# Editing a minibinder against a Caerostris Bro-N domain-containing protein

The target is a Bro-N domain-containing protein from Caerostris, possibly just one domain of it.

Target sequence: MALHHFSFLYDSEQHDITYIKDKDGSPWFKADDIDEVLEYRHFLSADYQKEWHEIGDSGNEDPYTLFVNTRGLLKWLSSTIDTPEKEAFKRWIVNEPLPTIRGPHILQVYKKKKKK

Starting binder: SPADEAEIRALQERILAIAKRKAARGRLSPEDRAELEALGRRIKALGAPEQLNDFLYDNGLKPKFVHRIMFVVQNA

Structure prediction before any mutation:
Amino acid sequence: MALHHFSFLYDSEQHDITYIKDKDGSPWFKADDIDEVLEYRHFLSADYQKEWHEIGDSGNEDPYTLFVNTRGLLKWLSSTIDTPEKEAFKRWIVNEPLPTIRGPHILQVYKKKKKK
Amino acid sequence: SPADEAEIRALQERILAIAKRKAARGRLSPEDRAELEALGRRIKALGAPEQLNDFLYDNGLKPKFVHRIMFVVQNA
């Protein structure tokens, strides 16, 4: 299935964030790409994560690669910020990739969760 | 209870061994995945998935390995 990506630039380093779309058009974000920046240390409920083979055909890629849905990503983004890079990443993802994929309304959803 | 805590610790050690094999080999064997599912069901029955998560990090596993282990546990 088709791979999509966004690139996050920080201090001249590039972090590529891969996502795929399921059969319903819903986005699933590669967990390892998010973790490279956020390093989230809690776990998500089963409703927020799938292995690639549960979403679609992984082709020659590892079928057990973990992906998170939008709700899972928003949960990770609402965690406590502890470095300038993590803060910049969170700001970037809610202002560029997420509105581009889901529409600008997603920004209001993120702001609402952050204030709780 | 002390008996539950001792059981949780034993389960944690067995899960850690599986996690280390997965990290070294790059995959879970079918046998290890089946064992992890059974251990995960018991961890959940004892109410201890957060304790397991913390234990794995305390033993130095990086988020990508912990997330994969906890995914199997949560879906067991």

All structures and binding effects here are computed, not measured.

## Variant 1

Q: What happens when the binder's fourth helix takes Pro63 to Ala, Phe65 to Trp and His67 to Lys?

A: Predicted affinity is higher, and this becomes the best design so far. Like the histidine, Lys67 hydrogen-bonds to the backbone of target Tyr40 and rests against target Trp76, but it turns a hydrogen bond with target Asp35 into a salt bridge. A positive charge plausibly suits that acidic spot, though no edit is tested alone. Ala63 gives up proline's contact with target Glu39, and position 65 has no lasting target contact either way.

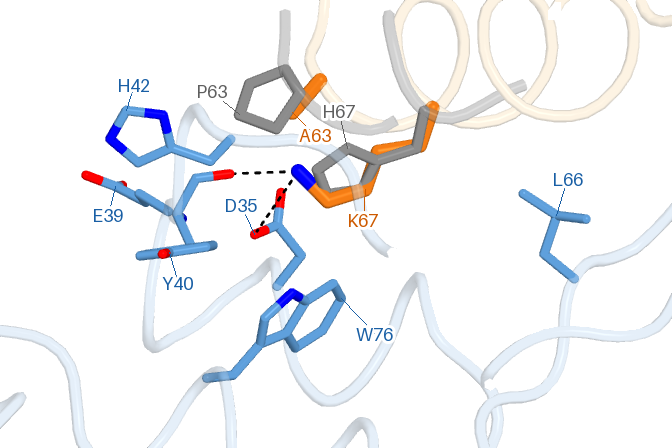
His67 to Lys and Pro63 to Ala near target Asp35, Glu39, Tyr40 and Trp76, with old side chains gray, new ones orange and target residues blue. These views use one predicted model apiece and draw its polar contacts as dashes; the description keeps to bonds found in a majority of the models.

## Variant 2

Q: How does the binder fare with Ala3 to Glu, Lys20 to Gln and Glu50 to Asp?

A: The edits are predicted to be harmless but no improvement, and are not kept. Positions 3 and 20, in the first helix, do not engage the target. In the third helix, the shorter Asp50 still lies against target Phe43.

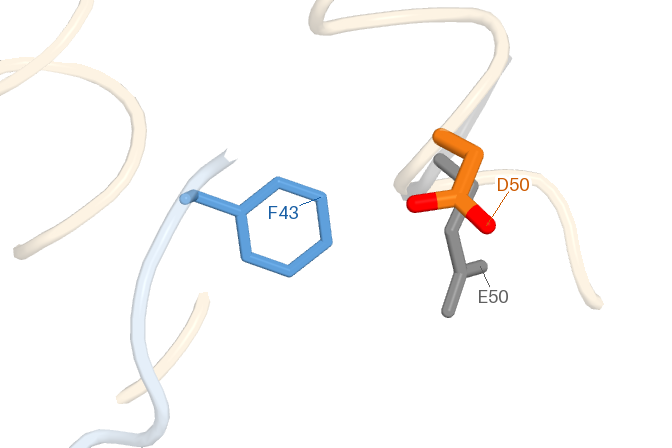
Glu50 to Asp beside target Phe43.

## Variant 3

Q: What follows from Arg33 to Ser, Glu50 to Tyr and Phe71 to Leu?

A: The variant ranks far worse and is dropped. No reliable binding pose emerges. Previously, Arg33 in the second helix formed a salt bridge with target Glu51, Glu50 touched target Phe43, and Phe71 in the fourth helix covered target Gln49, Lys50, Glu51 and Leu66. Losing the charge or the aromatic ring could matter, as could the added bulk at 50.

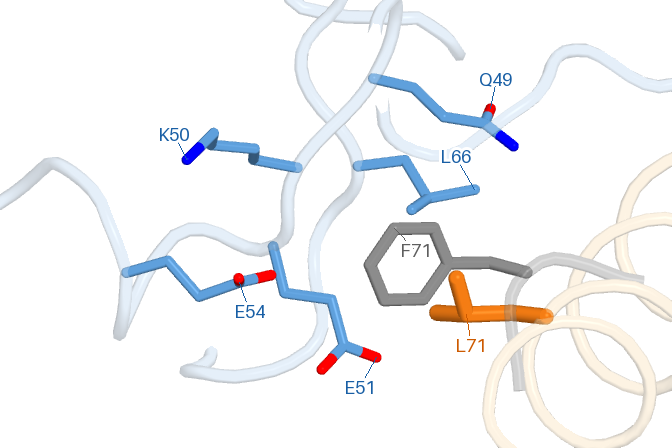
Phe71 to Leu near target Gln49, Lys50, Glu51 and Leu66.

## Variant 4

Q: What do Ala3 to Glu and Glu50 to Asp do by themselves?

A: They are predicted to be tolerated, with no clear gain, and are left out. As in variant 2, Asp50 keeps its contact with target Phe43, binder Arg68 gains a hydrogen bond to target Thr65, and binder Lys64 leaves target Asp32. The matching results suggest that Lys20 to Gln makes little difference.

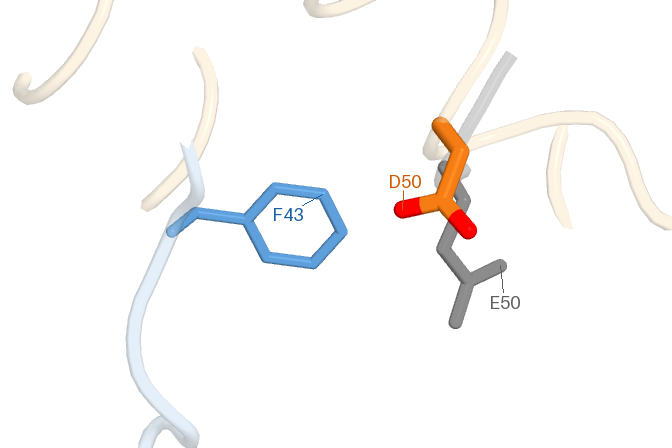
Glu50 to Asp next to target Phe43.

## Variant 5

Q: What is the effect of Arg68 to His and Asn75 to Ser in the fourth helix?

A: The binder is predicted to bind more tightly, and both edits carry forward. His68 trades arginine's salt bridges with target Asp32 and Asp62 for a hydrogen bond to target Glu51, while staying against target Leu66. Position 75 only grazes target Ala46 before and after. These contacts do not clearly explain the gain.

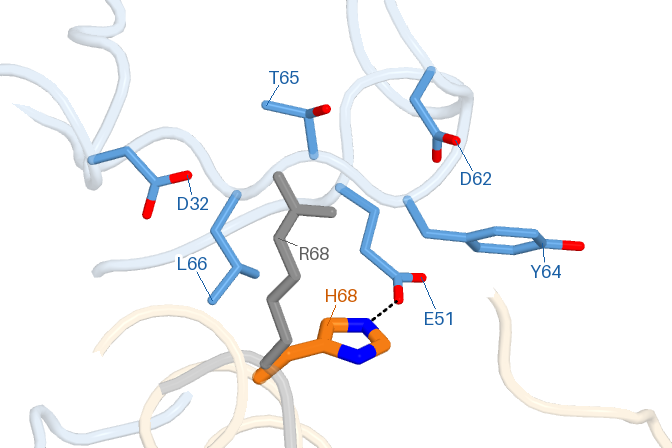
Arg68 to His among target Asp32, Glu51, Asp62 and Leu66.

## Variant 6

Q: How do Pro49 to Met and Phe71 to Met turn out?

A: They are predicted to be very damaging and are discarded. The binder has no dependable pose. Pro49, in the third helix, had rested on target Phe43, and Phe71 on the target's strands. Flexible methionines may be poor substitutes for these rigid rings.

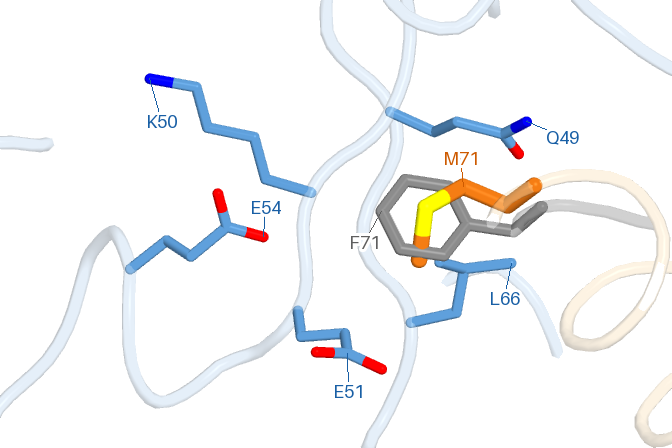
Phe71 to Met near target Gln49, Lys50, Glu51 and Leu66.

## Variant 7

Q: What about Lys64 to Leu with Phe71 to Val?

A: Predicted affinity is much lower, so neither stays. Again the placement is too uncertain to read new contacts. Leu64 removes a positive charge beside target Asp32, and valine is probably too small to cover the strand surface as Phe71 does.

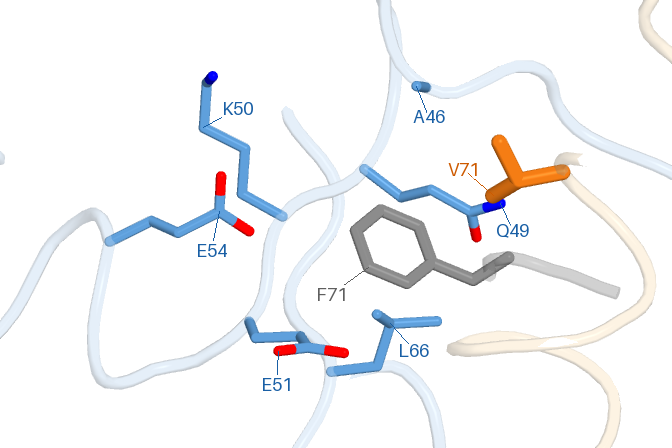
Phe71 to Val near target Gln49, Lys50, Glu51 and Leu66.

## Variant 8

Q: How does the design respond to Arg33 to Gln and Glu50 to Ile?

A: It is predicted to bind far more weakly, and the edits are set aside. Neutral Gln33 loses the salt bridge to target Glu51 and finds no stable replacement, while Ile50 still meets target Phe43. The missing bridge is the likelier cause, though it is not isolated.

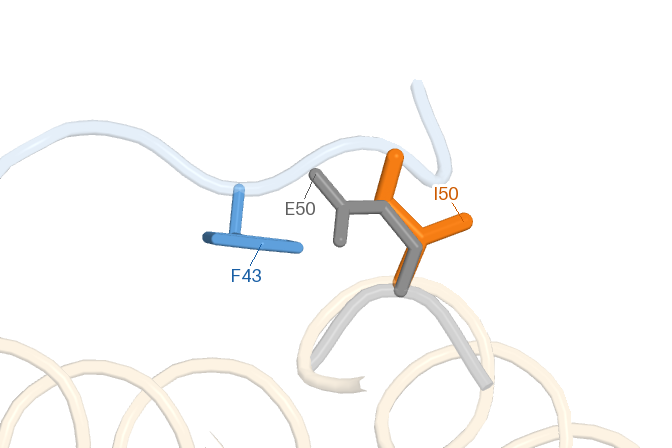
Glu50 to Ile beside target Phe43.

## Variant 9

Q: What comes of Lys22 to Leu and His68 to Arg?

A: The pair is predicted to be advantageous, giving a new best design so far. Arg68 exchanges the hydrogen bond to target Glu51 for a salt bridge with target Asp62 and stays against target Leu66. Position 22, in the first helix, has no persistent target contact. Since both directions of the swap at 68 accompany gains, the partner edits, Ser75 and Leu22, may contribute in ways the contacts do not show.

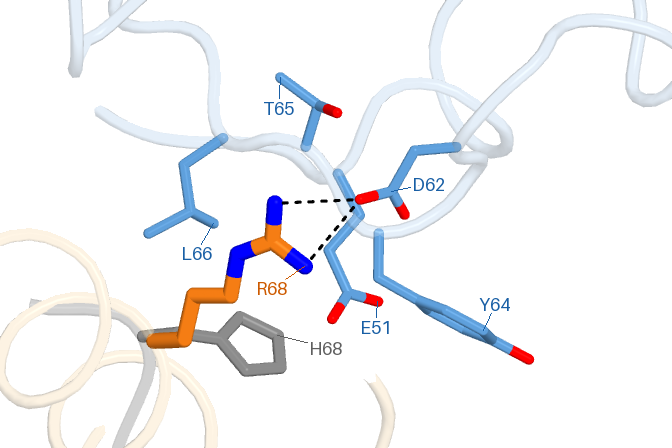
His68 to Arg near target Glu51, Asp62 and Leu66.

## Variant 10

Q: Where do Tyr57 to Asp and Phe71 to Lys leave the binder?

A: It ranks far worse, and neither edit is retained. Both residues keep their neighbors and add salt bridges: Asp57, in the third helix, with target Arg41, and Lys71 with target Glu54. However, binder Pro49 loses target Phe43. Exposed charge pairs apparently do not make up for the broad faces of the aromatic rings.

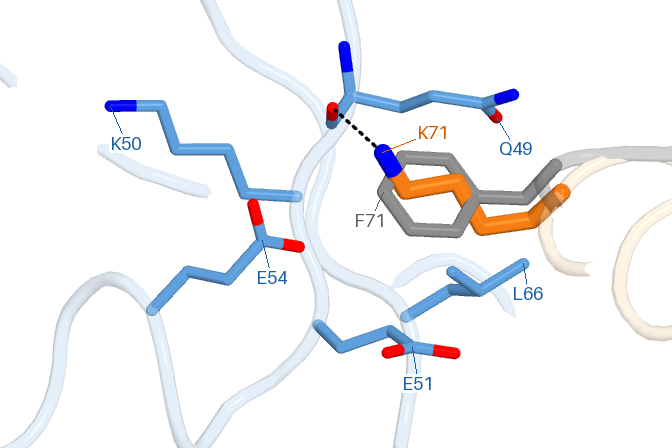
Phe71 to Lys near target Gln49, Lys50, Glu51, Glu54 and Leu66.

## Variant 11

Q: What results from Arg33 to Glu and Tyr57 to Lys?

A: These edits are predicted to be very harmful and are dropped. No trustworthy pose is found. In the earlier arrangement, Glu33 would face target Glu51 and Lys57 would face target Arg41, so like-charge repulsion is a reasonable suspect.

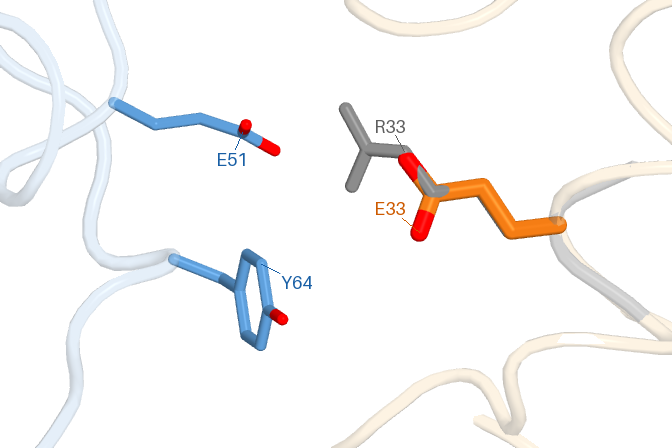
Arg33 to Glu near target Glu51 and Tyr64, with the variant overlaid on the earlier design's pose.

## Variant 12

Q: How do Asn53 to Gln and Tyr57 to Trp affect the third helix?

A: Predicted affinity is far lower, and the best design so far is unchanged. Asn53 had hydrogen-bonded to the backbone of target Arg41 and touched target Phe43; the longer Gln53 does neither. Trp57 still lies against target Arg41, but binder Pro49 and Glu50 lose target Phe43. The larger side chains may disturb the helix's fit against this loop.

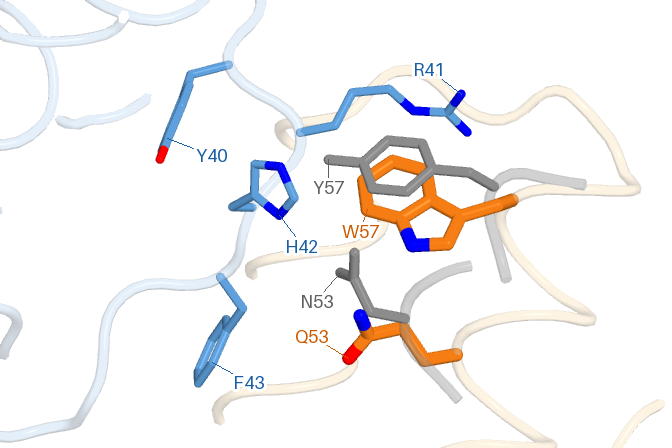
Asn53 to Gln and Tyr57 to Trp along target Tyr40, Arg41, His42 and Phe43.

## Variant 13

Q: What is the outcome of Glu50 to Gln, Lys64 to His and Lys67 to Asp?

A: The variant ranks much worse and is not kept. Gln50 and His64 gain hydrogen bonds to target His42 and Asp32, respectively. Asp67, though, loses lysine's contacts with target Asp35, Tyr40 and Trp76. Its short, negative side chain probably cannot serve this acidic site.

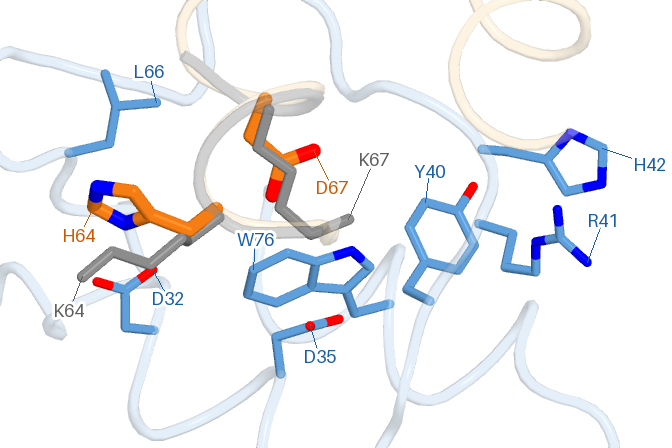
Lys67 to Asp and Lys64 to His near target Asp32, Asp35, Tyr40 and Trp76.

## Variant 14

Q: What happens with Ala63 to Asp, Lys67 to Arg and Arg68 to Lys?

A: Binding is predicted to be much weaker, so all are discarded. Asp63 pairs with target Arg41 but brings its negative charge close to target Asp35. Arg67 keeps the bridge to target Asp35 yet loses the backbone bond to target Tyr40, and Lys68 switches its bridge from target Asp62 to Glu51. Any of these could contribute.

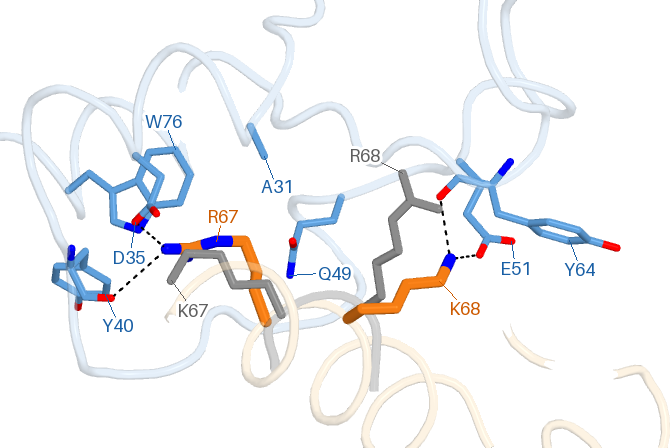
Lys67 to Arg and Arg68 to Lys near target Asp35, Tyr40, Glu51 and Tyr64.

## Variant 15

Q: How does the binder do with Tyr57 to Glu and Gln74 to Trp?

A: The pair is predicted to be strongly damaging and is left behind. Glu57 adds a salt bridge with target Arg41, and Trp74, in the fourth helix, touches target Phe43 as glutamine did. Yet binder Pro49 and Glu50 lose target Phe43, and binder Asn53 loses its backbone bond to target Arg41. The third helix seems to be displaced.

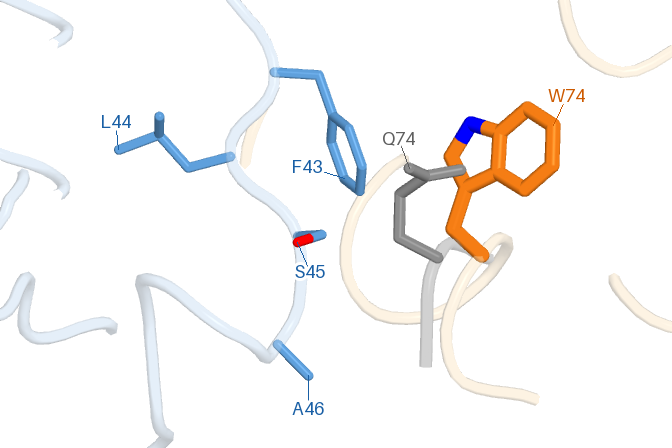
Gln74 to Trp near target Phe43, Leu44, Ser45 and Ala46.

## Variant 16

Q: What do Asn53 to Asp and Lys64 to Tyr bring?

A: Predicted affinity is much lower, and neither carries forward. Where lysine only brushed target Asp32, the new tyrosine settles against target Ala31 and Asp32 and hydrogen-bonds to the backbone of target Leu66. But Asp53 disengages, and binder Pro49 and Glu50 again leave target Phe43. With variant 12, this suggests that position 53 needs both asparagine's length and its amide.

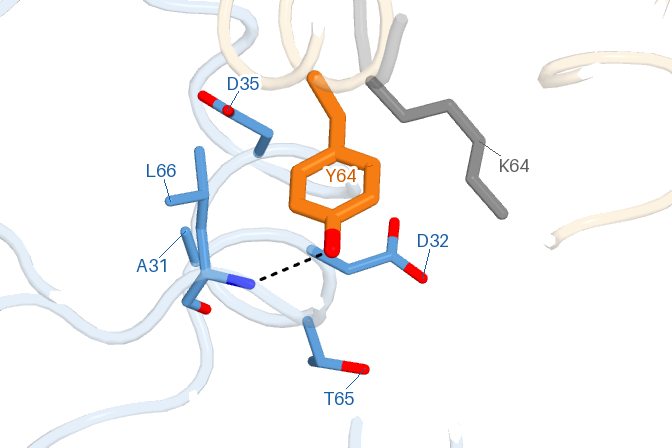
Lys64 to Tyr near target Ala31, Asp32 and Leu66.

## Variant 17

Q: How do Ala63 to Thr, Lys64 to Arg and Lys67 to Arg fare?

A: They rank far worse and are not adopted. Thr63 meets target Asp35 and Glu39, Arg64 forms a salt bridge with target Glu36, and Arg67 keeps all of lysine's partners. Meanwhile, binder Pro49 loses target Phe43 and binder Phe71 loses target Lys50. Extra bulk may shift the binder, but the contacts do not fully explain so large a drop.

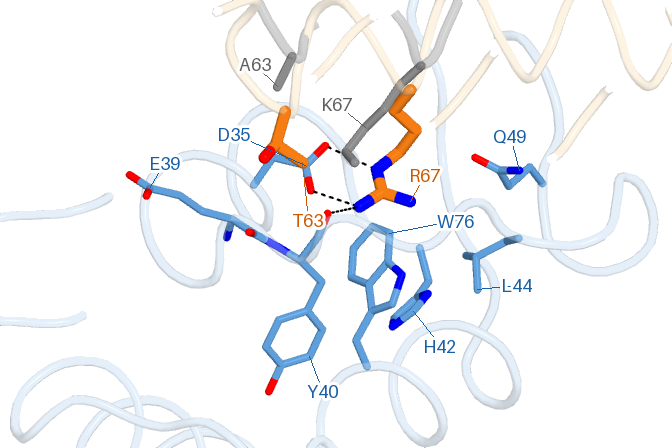
Lys67 to Arg and Ala63 to Thr near target Asp35, Glu39, Tyr40 and Trp76.

## The overall best design

Variant 9 is the best design, ranking far better than the start with a confidently predicted interface. Its net edits are Lys22 to Leu, Pro63 to Ala, Phe65 to Trp, His67 to Lys and Asn75 to Ser.

Final sequence: SPADEAEIRALQERILAIAKRLAARGRLSPEDRAELEALGRRIKALGAPEQLNDFLYDNGLKAKWVKRIMFVVQSA

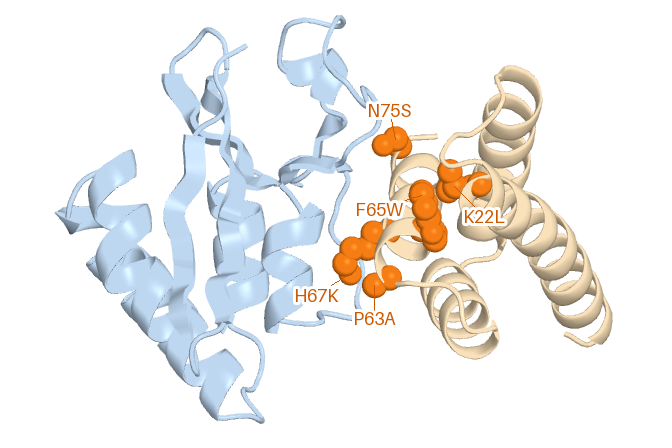
The final complex, with the target pale blue, the binder pale orange and side chains that differ from the start as orange spheres.

## What this target wants

Because the edits come in groups, preferences at single positions are inferences. The predictions favor binder Pro49, Glu50, Asn53, Met70 and Gln74 gathered around target Phe43, with Asp tolerated at 50. They favor Asn53 bonding to the backbone of target Arg41, Tyr57 against that same residue, and aromatic Phe71 across target Gln49, Lys50, Glu51 and Leu66.

They also favor positive binder residues at acidic sites: Arg33 for target Glu51, and Lys67 for target Asp35, where it also reaches target Tyr40 and Trp76. Binder position 68 accepts Arg or His against target Leu66.

The predictions disfavor removing the charge at 33, replacing Asn53, Tyr57 or Phe71, and putting acids near target Asp35 or larger residues across positions 63, 64 and 67. New salt bridges do not appear to compensate for a looser fit around target Phe43 and the strands.